# Reshaping a nanobody against a Kribbella membrane protein

The surface this nanobody covers combines a helical stretch near the target's N-terminus, side chains from neighboring helices, and a loop bearing a tryptophan. The target is a TIGR04222 domain-containing membrane protein from Kribbella, possibly just one domain of it. All structures and outcomes here are computed, so they remain plausible but untested predictions.

Target sequence: MTRAAALSLHELSYLCGGPRRAVLTAVLALCQSEQLEIGADGRAHRLDEVGWGDALEQAVLDVVPSAGLELESIVDAVAESKAMRATRGMLAARGLALRWFPGLTGAGRRARHEVLTNPPEGLRRIAVLGAEAIQDAQLRRTLTDPTYRQRLTLTPCQTVELTP

Starting nanobody: EVQLVESGGGLVQAGGSLRLSCVASGITIDNSWMAWYRQPPGNERDWVATIFDGNTKYADSVKGRFTVSRDNAKNTLYLQMNSLEPEDTATYYCWDHSYYIWGQGTLVTVSS

Predicted structure:
């Protein structure tokens, strides 16, 4: 019944949390591939210009400078991008999102509900549950608490749980 | 069910060759970003090779000896390993970036 298990990471994140969730998971995926890093300032900093073919991840890399950009600004820049529209379009082709209007279909809402009750592991878990599912407490606080600013002594992306 | 299943590992003498396979089910791997990683006994998982839309990249330690390739019709990723050395002993894992999933691994043991 559930189609959510067959969704790509970014389709799953869009299903569960819309453009903001899709940007969050794209940023974390890029951190794990060492193309971005999250600094203690709460900003993403570009480390590499090439996203290795994922259109949404490339859209994020295109807007994030080495000097850094806050997650909210990345969302603002990417939410109406061609890559984000393509992600919604793939959900629509699967019958999970509305084609001509914002929002999910009934099947989309049912798929989201089912995956919320039995969430996956790793980065797909963060796609489903959001930033609060990040296991590394320093990274979680950095991304979810705008008053929390602490110099990170380790690259935060290296501590994200990836195993199933 | 969505999964990646590695096979082709085994015991081989130094200088020998093996070909690993990773069969995907429940997803299509056409032109997606996929990679091989390996985890030597008692060590961290290390990147080995990446394939994306016909482009490949290799870790320095395996360049010239390993070749990653893909057969879209069989939904299968391959790793051809030649001139194997004892340092290549590891569990080899297949990874798909689009779905963010790992296979279960296949053990390669290279004896001197």
């Amino acid at each position: 019944m559930t189609r959510a298990a067959a969704l790509s990471l970014h389709e799953l994140s869009y299903l569960c949390g819309g453009p903001r969730r899709a940007v969050l998971t794209a940023v974390l995926a890029l951190c794990q591939s060492e193309q971005l890093e999250i600094g203690a300032d709460g900003r993403a900093h570009r480390l590499d210009e090439v996203g290795w073919g994922d259109a949404l991840e490339q859209a994020v890399l295109d807007v994030v400078p080495s000097a850094g950009l806050e997650l909210e600004s990345i969302v603002d820049a990417v939410a109406e991008s061609k890559a984000m529209r393509a992600t919604r379009g793939m959900l629509a082709a699967r019958g999970l999102a509305l084609r001509w209007f914002p929002g999910l279909t009934g099947a989309g809402r049912r798929a989201r509900h089912e995956v919320l009750t039995n969430p996956p592991e790793g980065l797909r878990r963060i796609a489903v549950l959001g930033a609060e599912a990040i296991q590394d407490a320093q990274l979680r606080r950095t991304l979810t608490d705008p008053t929390y600013r602490q110099r990170l002594t380790l690259t935060p992306c290296q501590t994200v749980e990836l195993t199933p | 069910e969505v999964q990646l299943v590695e096979s082709g590992g085994g015991l081989v003498q130094a200088g020998g060759s093996l070909r690993l396979s990773c069969v995907a089910s429940g997803i299509t791997i056409d032109n997606s970003w996929m990679a091989w990683y390996r985890q030597p006994p008692g060590n961290e998982r290390d990147w080995v090779a990446t394939i994306f839309d016909g482009n490949t990249k290799y870790a320095d330690s395996v360049k010239g000896r390993f070749t990653v390739s893909r057969d879209n019709a069989k939904n299968t990723l391959y790793l051809q390993m030649n001139s194997l050395e004892p340092e290549d002993t590891a569990t080899y894992y297949c990874w798909d970036h689009s779905y963010y999933i790992w296979g279960q691994g296949t053990l390669v043991t290279v004896s001197s």

Numbering runs sequentially along each chain, without an antibody scheme. Each variant is built on and compared with the incumbent, the best design so far. Replacements are always in the binder.

## Lys57→Ile

Lys57 in CDR2 rests against the target's Trp52. With isoleucine there, computed binding goes down, and the model finds no reliable pose. A short, branched side chain may be a poor substitute for lysine's flexible reach.

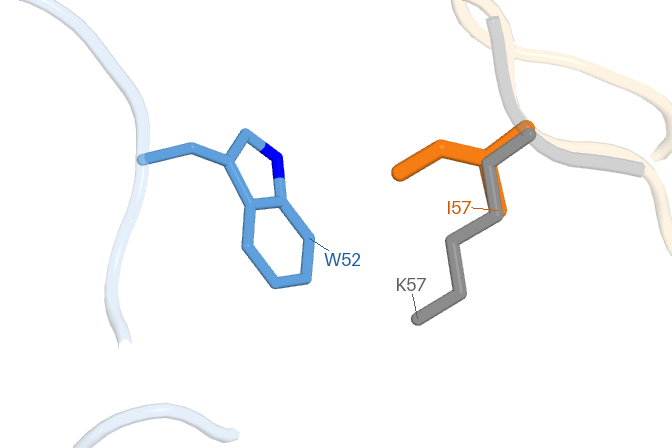
Lys57→Ile beside target Trp52, with the old side chain gray, the new one orange and target residues blue. Each close-up shows one of several predicted models, with close polar atoms joined by dashes; only those that persist from model to model count as bonds in the text.

## Gly26→Leu and Tyr99→Arg

Gly26 in CDR1 grazes target Ala6. Tyr99 in CDR3 lies along target Ala6, Leu7 and Ser8, and its backbone hydrogen-bonds to target Arg124.

The score is about level, so the incumbent stays. Leu26 still only brushes Ala6. Arg99 keeps the backbone bond and adds a hydrogen bond to Ala6's backbone, but it gives up the packing and approaches the target's positive Arg94. These effects may cancel.

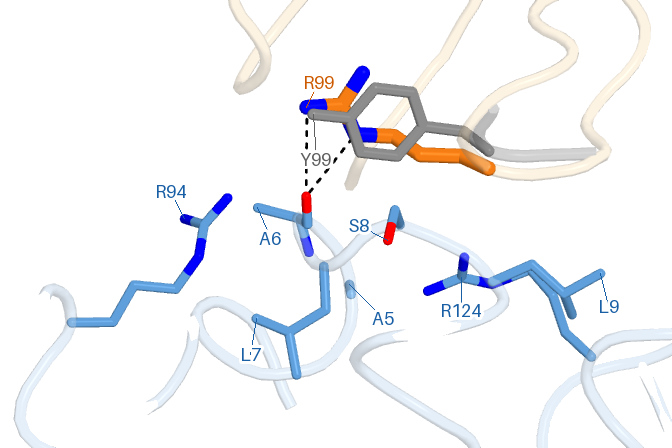
Tyr99→Arg near target Ala6, Leu7, Ser8, Arg94 and Arg124.

## Trp33→Phe, Tyr100→Leu and Ile101→Val

Trp33 in CDR1 contacts target Trp52. In CDR3, Tyr100 nestles among target Leu9, Ala29, Gln32 and Leu123, hydrogen-bonding to Gln32, while Ile101 skims target Arg124.

The combination is predicted to destabilize the complex, and no dependable pose emerges. All three side chains shrink, which could loosen packing, but their effects cannot be separated.

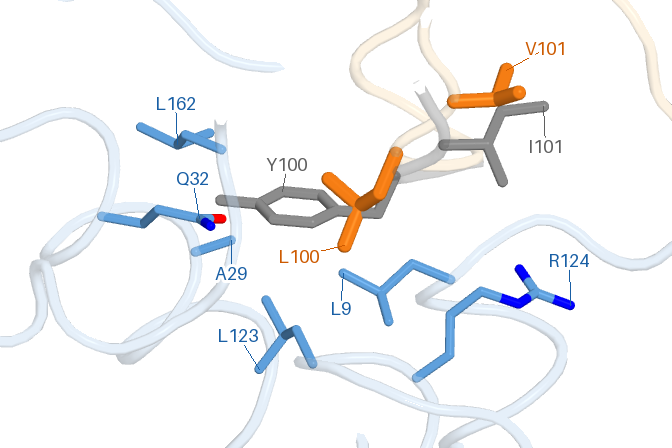
Tyr100→Leu and Ile101→Val near target Leu9, Ala29, Gln32, Leu123 and Arg124.

## Phe52→Asp, Ser98→Val and Ile101→Val

Phe52 in CDR2 covers target Trp52 and Gly53. Ser98 in CDR3 forms a backbone-to-backbone hydrogen bond with target Leu9, and Ile101 sits at the edge of target Arg124.

Predicted affinity is lower, with the binder's placement uncertain. Putting a charge where a ring lay may be costly, though either valine could also contribute.

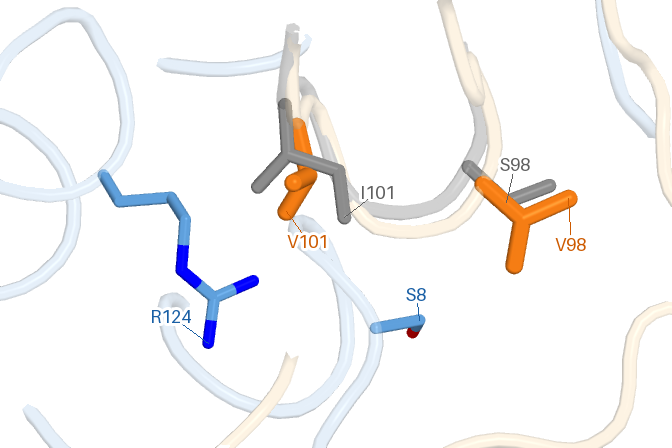
Ser98→Val and Ile101→Val near target Ser8 and Arg124.

## Phe52→Arg

Here the ring lying on target Trp52 and Gly53 is replaced on its own. The variant is inferior by the score and has no trustworthy pose. In this setting, arginine apparently does not make up for the lost aromatic packing.

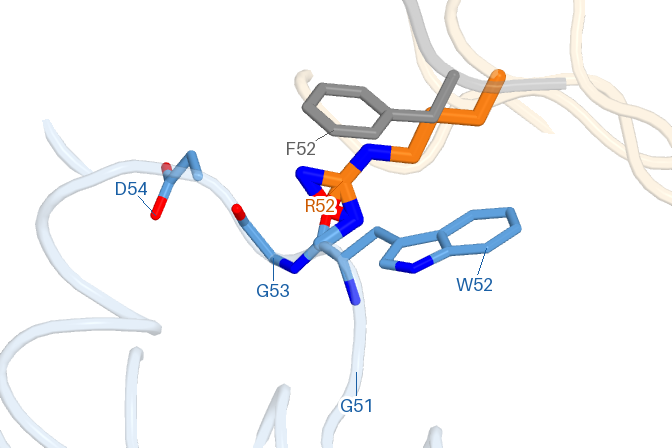
Phe52→Arg beside the target loop from Gly51 to Asp54.

## His97→Ile

His97 in CDR3 both touches and hydrogen-bonds to target Glu57. Computed binding drops with isoleucine, and the model cannot settle on a pose. Isoleucine has no side-chain donor for the carboxylate, a likely reason for the loss.

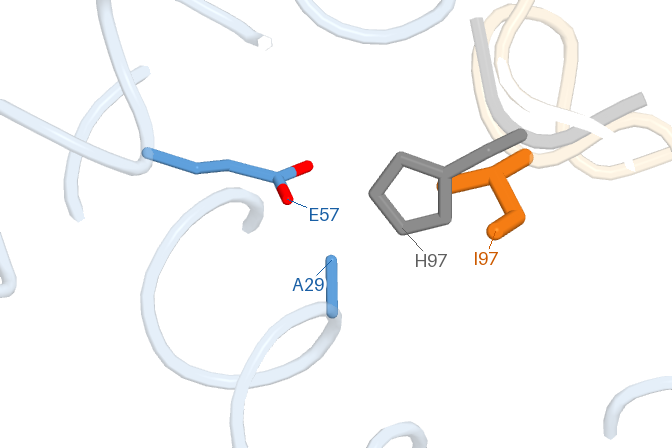
His97→Ile near target Ala29 and Glu57.

## Phe52→Arg and Ser98→Pro

Arginine again replaces the ring on target Trp52 and Gly53, while proline replaces the serine whose backbone pairs with target Leu9.

Predicted affinity is essentially unchanged, and the incumbent remains. Arg52 leans on Trp52 and hydrogen-bonds to its backbone. Pro98 preserves the Leu9 bond and adds contact with target Ser8, while the binder's Tyr100 switches its hydrogen bond from target Gln32 to Glu57. Since Arg52 alone fares worse, proline seems to compensate, perhaps by stiffening CDR3.

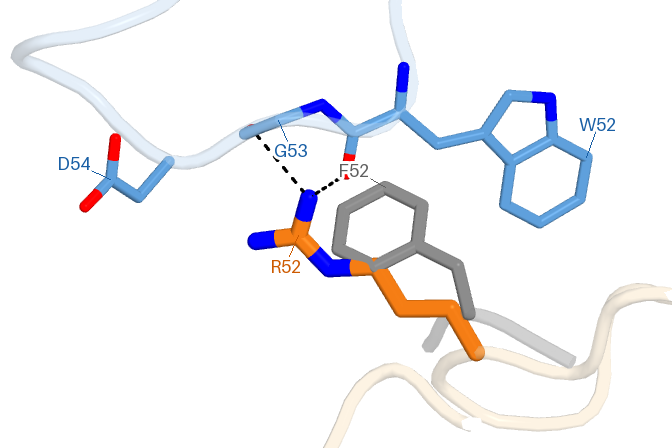
Phe52→Arg beside target Trp52, Gly53 and Asp54.

## Tyr99→Met

Tyr99 spans target Ala6, Leu7 and Ser8, with its backbone bonded to target Arg124. Methionine is predicted to stabilize the complex, and this variant becomes the incumbent.

Met99 retains Ala6, Leu7 and the backbone bond, while the binder's Phe52 slips off target Gly53. No added contact explains the gain, although a flexible, nonpolar chain may fit this stretch more comfortably than a rigid ring.

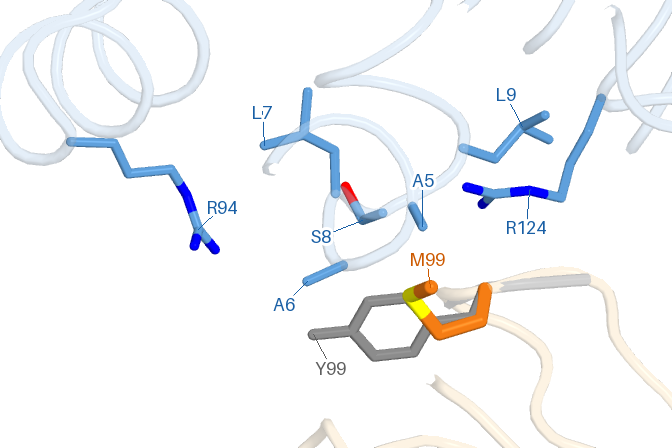
Tyr99→Met along target Ala5 to Leu9, with Arg94 and Arg124 nearby.

## Trp33→Ile and Tyr100→Trp

In the incumbent, Trp33 meets target Trp52 and Gly53, and Tyr100 fills the site formed by target Leu9, Ala29, Gln32 and Leu123.

Computed binding goes up sharply, and both replacements carry forward. Ile33 touches Trp52, Gly53 and now target Asp54, while Trp100 extends to target Arg124. The binder's Trp47 and His97 also reach Trp52, and its Phe52 regains Gly53. Less bulk at 33 may let the target loop settle closer while the larger ring at 100 covers more surface, but neither replacement is isolated.

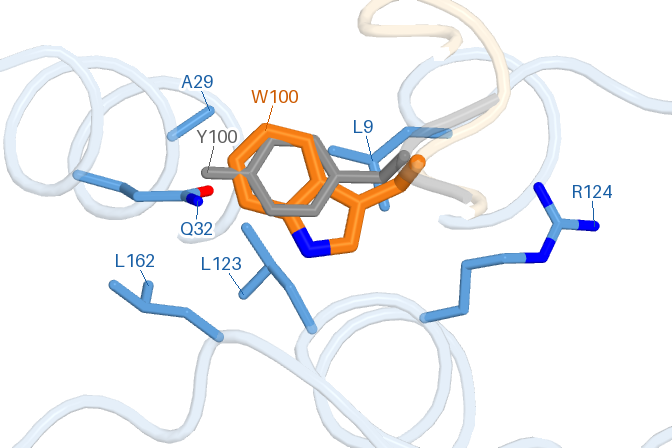
Tyr100→Trp among target Leu9, Ala29, Gln32, Leu123 and Arg124.

## Lys57→Arg and Ser98→Leu

Lys57 now hydrogen-bonds to the backbone of target Val50, and Ser98 still pairs with target Leu9.

The score hardly moves, so neither replacement is kept. Arg57 bonds to the backbones of Val50 and target Gly51. Leu98 holds the Leu9 bond and touches target Asp54, but the binder's Ile33 loses target Gly53. Position 98 probably tolerates such different side chains because its key bond uses the main chain.

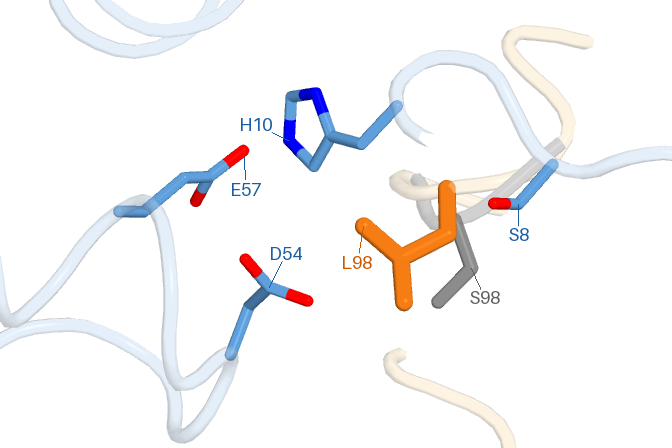
Ser98→Leu near target Ser8, His10, Asp54 and Glu57.

## Trp95→Arg, Ser98→Asn and Met99→Ile

Trp95 in CDR3 has no consistent target contact. Ser98 bonds to target Leu9, and Met99 lies over target Ala6 to Ser8, its backbone bonded to target Arg124.

Predicted affinity is far lower, and no credible pose remains. Losing Trp95 might undermine the loop's shape, or branching at 99 might disturb its fit, but no single cause can be assigned.

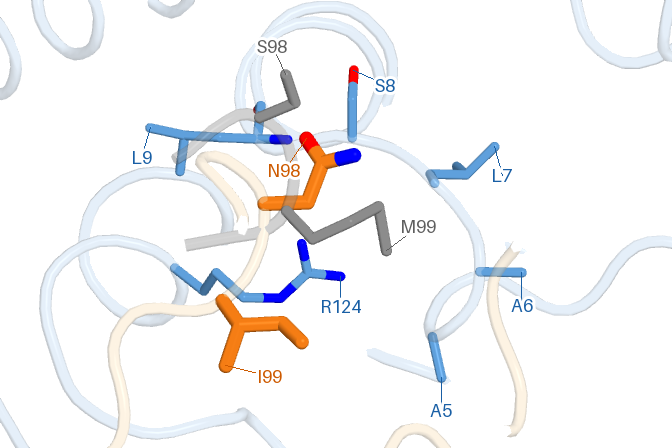
Met99→Ile and Ser98→Asn laid onto the earlier design's pose, near target Ala5 to Leu9 and Arg124.

## Phe52→Gln

Phe52 at this stage rests on target Gly53. With glutamine, computed binding holds roughly steady, and the incumbent is retained.

Gln52 hydrogen-bonds to the backbone of target Trp52, and the binder's Trp100 gains a bond to target Gln32. Meanwhile the binder's Ile33 and Trp47 lose contacts with the Trp52 loop, suggesting an even trade of packing for polar bonds.

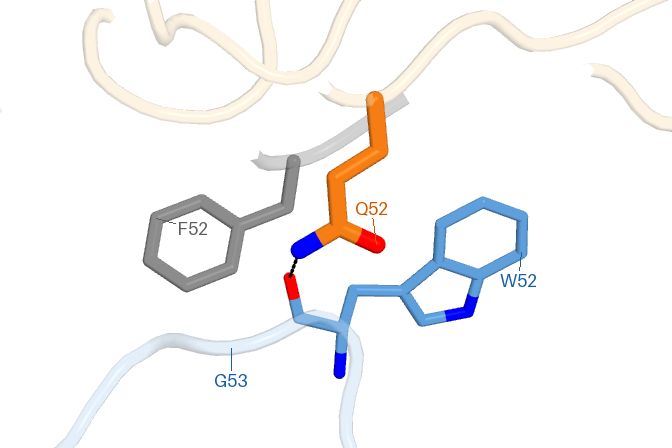
Phe52→Gln beside target Trp52 and Gly53.

## Trp100→Met

Trp100 contacts target Leu9, Ala29, Gln32, Leu123 and Arg124. Methionine is about equal by the score and is not adopted.

Met100 keeps the nonpolar partners Leu9, Ala29 and Leu123, while the binder's Trp95 takes up contact with Gln32. Hydrophobic filling thus seems to matter more here than an aromatic ring.

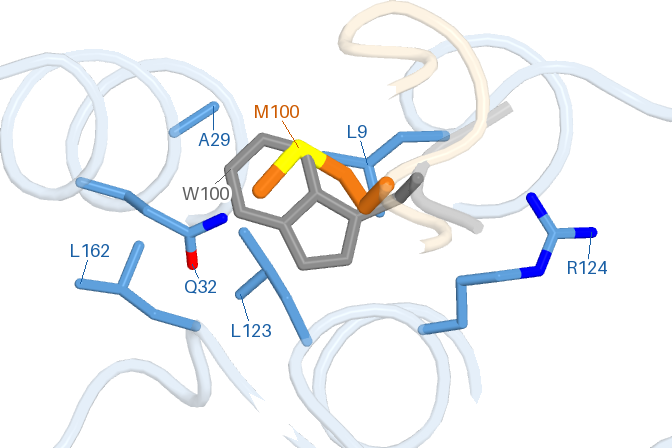
Trp100→Met among target Leu9, Ala29, Gln32, Leu123 and Arg124.

## Thr50→Tyr, Lys57→Trp and His97→Met

Thr50 in CDR2 touches target Trp52, and Lys57 bonds to target Val50's backbone. His97 contacts Trp52 and hydrogen-bonds to target Glu57.

This set is predicted to destabilize the complex severely, leaving no convincing pose. The new rings may crowd the target loop, and methionine, like isoleucine earlier, cannot supply histidine's hydrogen bond.

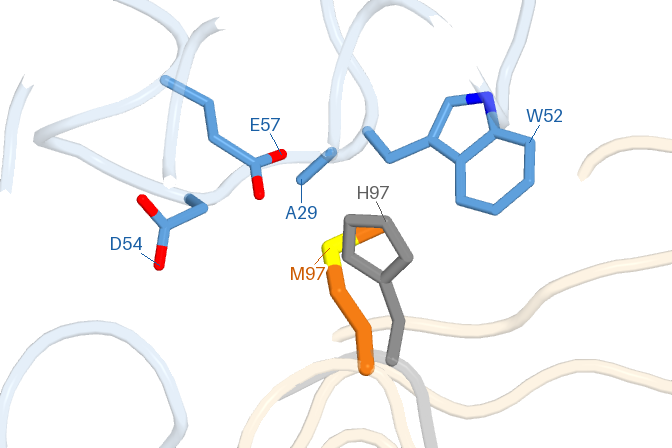
His97→Met laid onto the earlier design's pose, near target Ala29, Trp52, Asp54 and Glu57.

## Gly26→Leu, Ser32→His and Phe52→Gln

In CDR1, Gly26 lightly brushes target Ala6 and Ser32 has no lasting target contact. Phe52 sits on target Gly53.

Predicted affinity is much higher, making this the incumbent. Gln52 lies against Gly53 and hydrogen-bonds to its backbone, and the binder's Trp100 bonds to target Gln32. Leu26 and His32 add no steady contacts. Because Gln52 alone makes little difference, the CDR1 replacements may help indirectly by shaping their loop, but the contacts do not account for so large a gain.

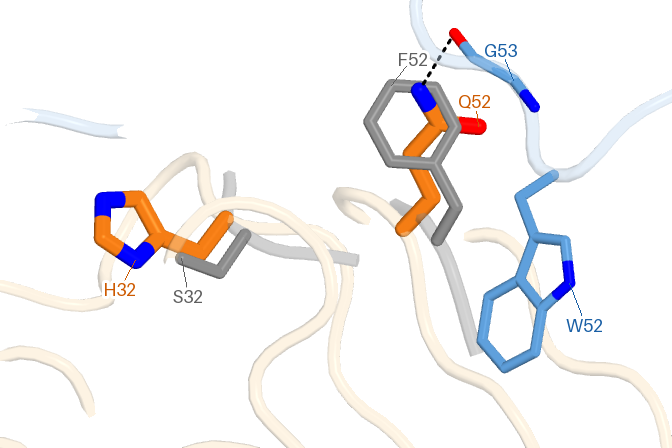
Phe52→Gln and Ser32→His near target Trp52 and Gly53.

## What this target wants

That last variant is the best overall, far superior to the start by the score and with a confidently modelled interface. It carries Leu26, His32, Ile33, Gln52, Met99 and Trp100.

Final nanobody: EVQLVESGGGLVQAGGSLRLSCVASLITIDNHIMAWYRQPPGNERDWVATIQDGNTKYADSVKGRFTVSRDNAKNTLYLQMNSLEPEDTATYYCWDHSMWIWGQGTLVTVSS

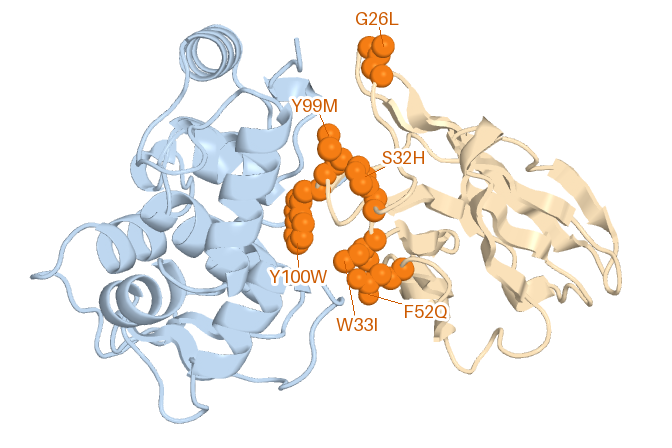
The final complex, with the target pale blue, the binder pale orange and side chains that differ from the start as orange spheres.

The predictions favor a CDR3 with histidine at 97 to bond with target Glu57, and a backbone at 98 and 99 that engages target Leu9 and Arg124. They prefer flexible, nonpolar methionine at 99 along target Ala6 and Leu7. At 100, a large hydrophobic residue, tryptophan or methionine, suits the site lined by target Leu9, Ala29 and Leu123.

The other anchor is target Trp52, enclosed in the final model by the binder's Ile33, Ala35, Tyr37, Thr50, Trp95 and His97. Glutamine at binder position 52 bonds to that loop's backbone and is favored together with Leu26 and His32. Binder position 57 appears to suit lysine or arginine.

The predictions argue against nonpolar replacements at 57 or 97, and against arginine at 52 on its own. Added bulk at 50 and loss of Trp95 also look risky, though both appear only alongside other replacements.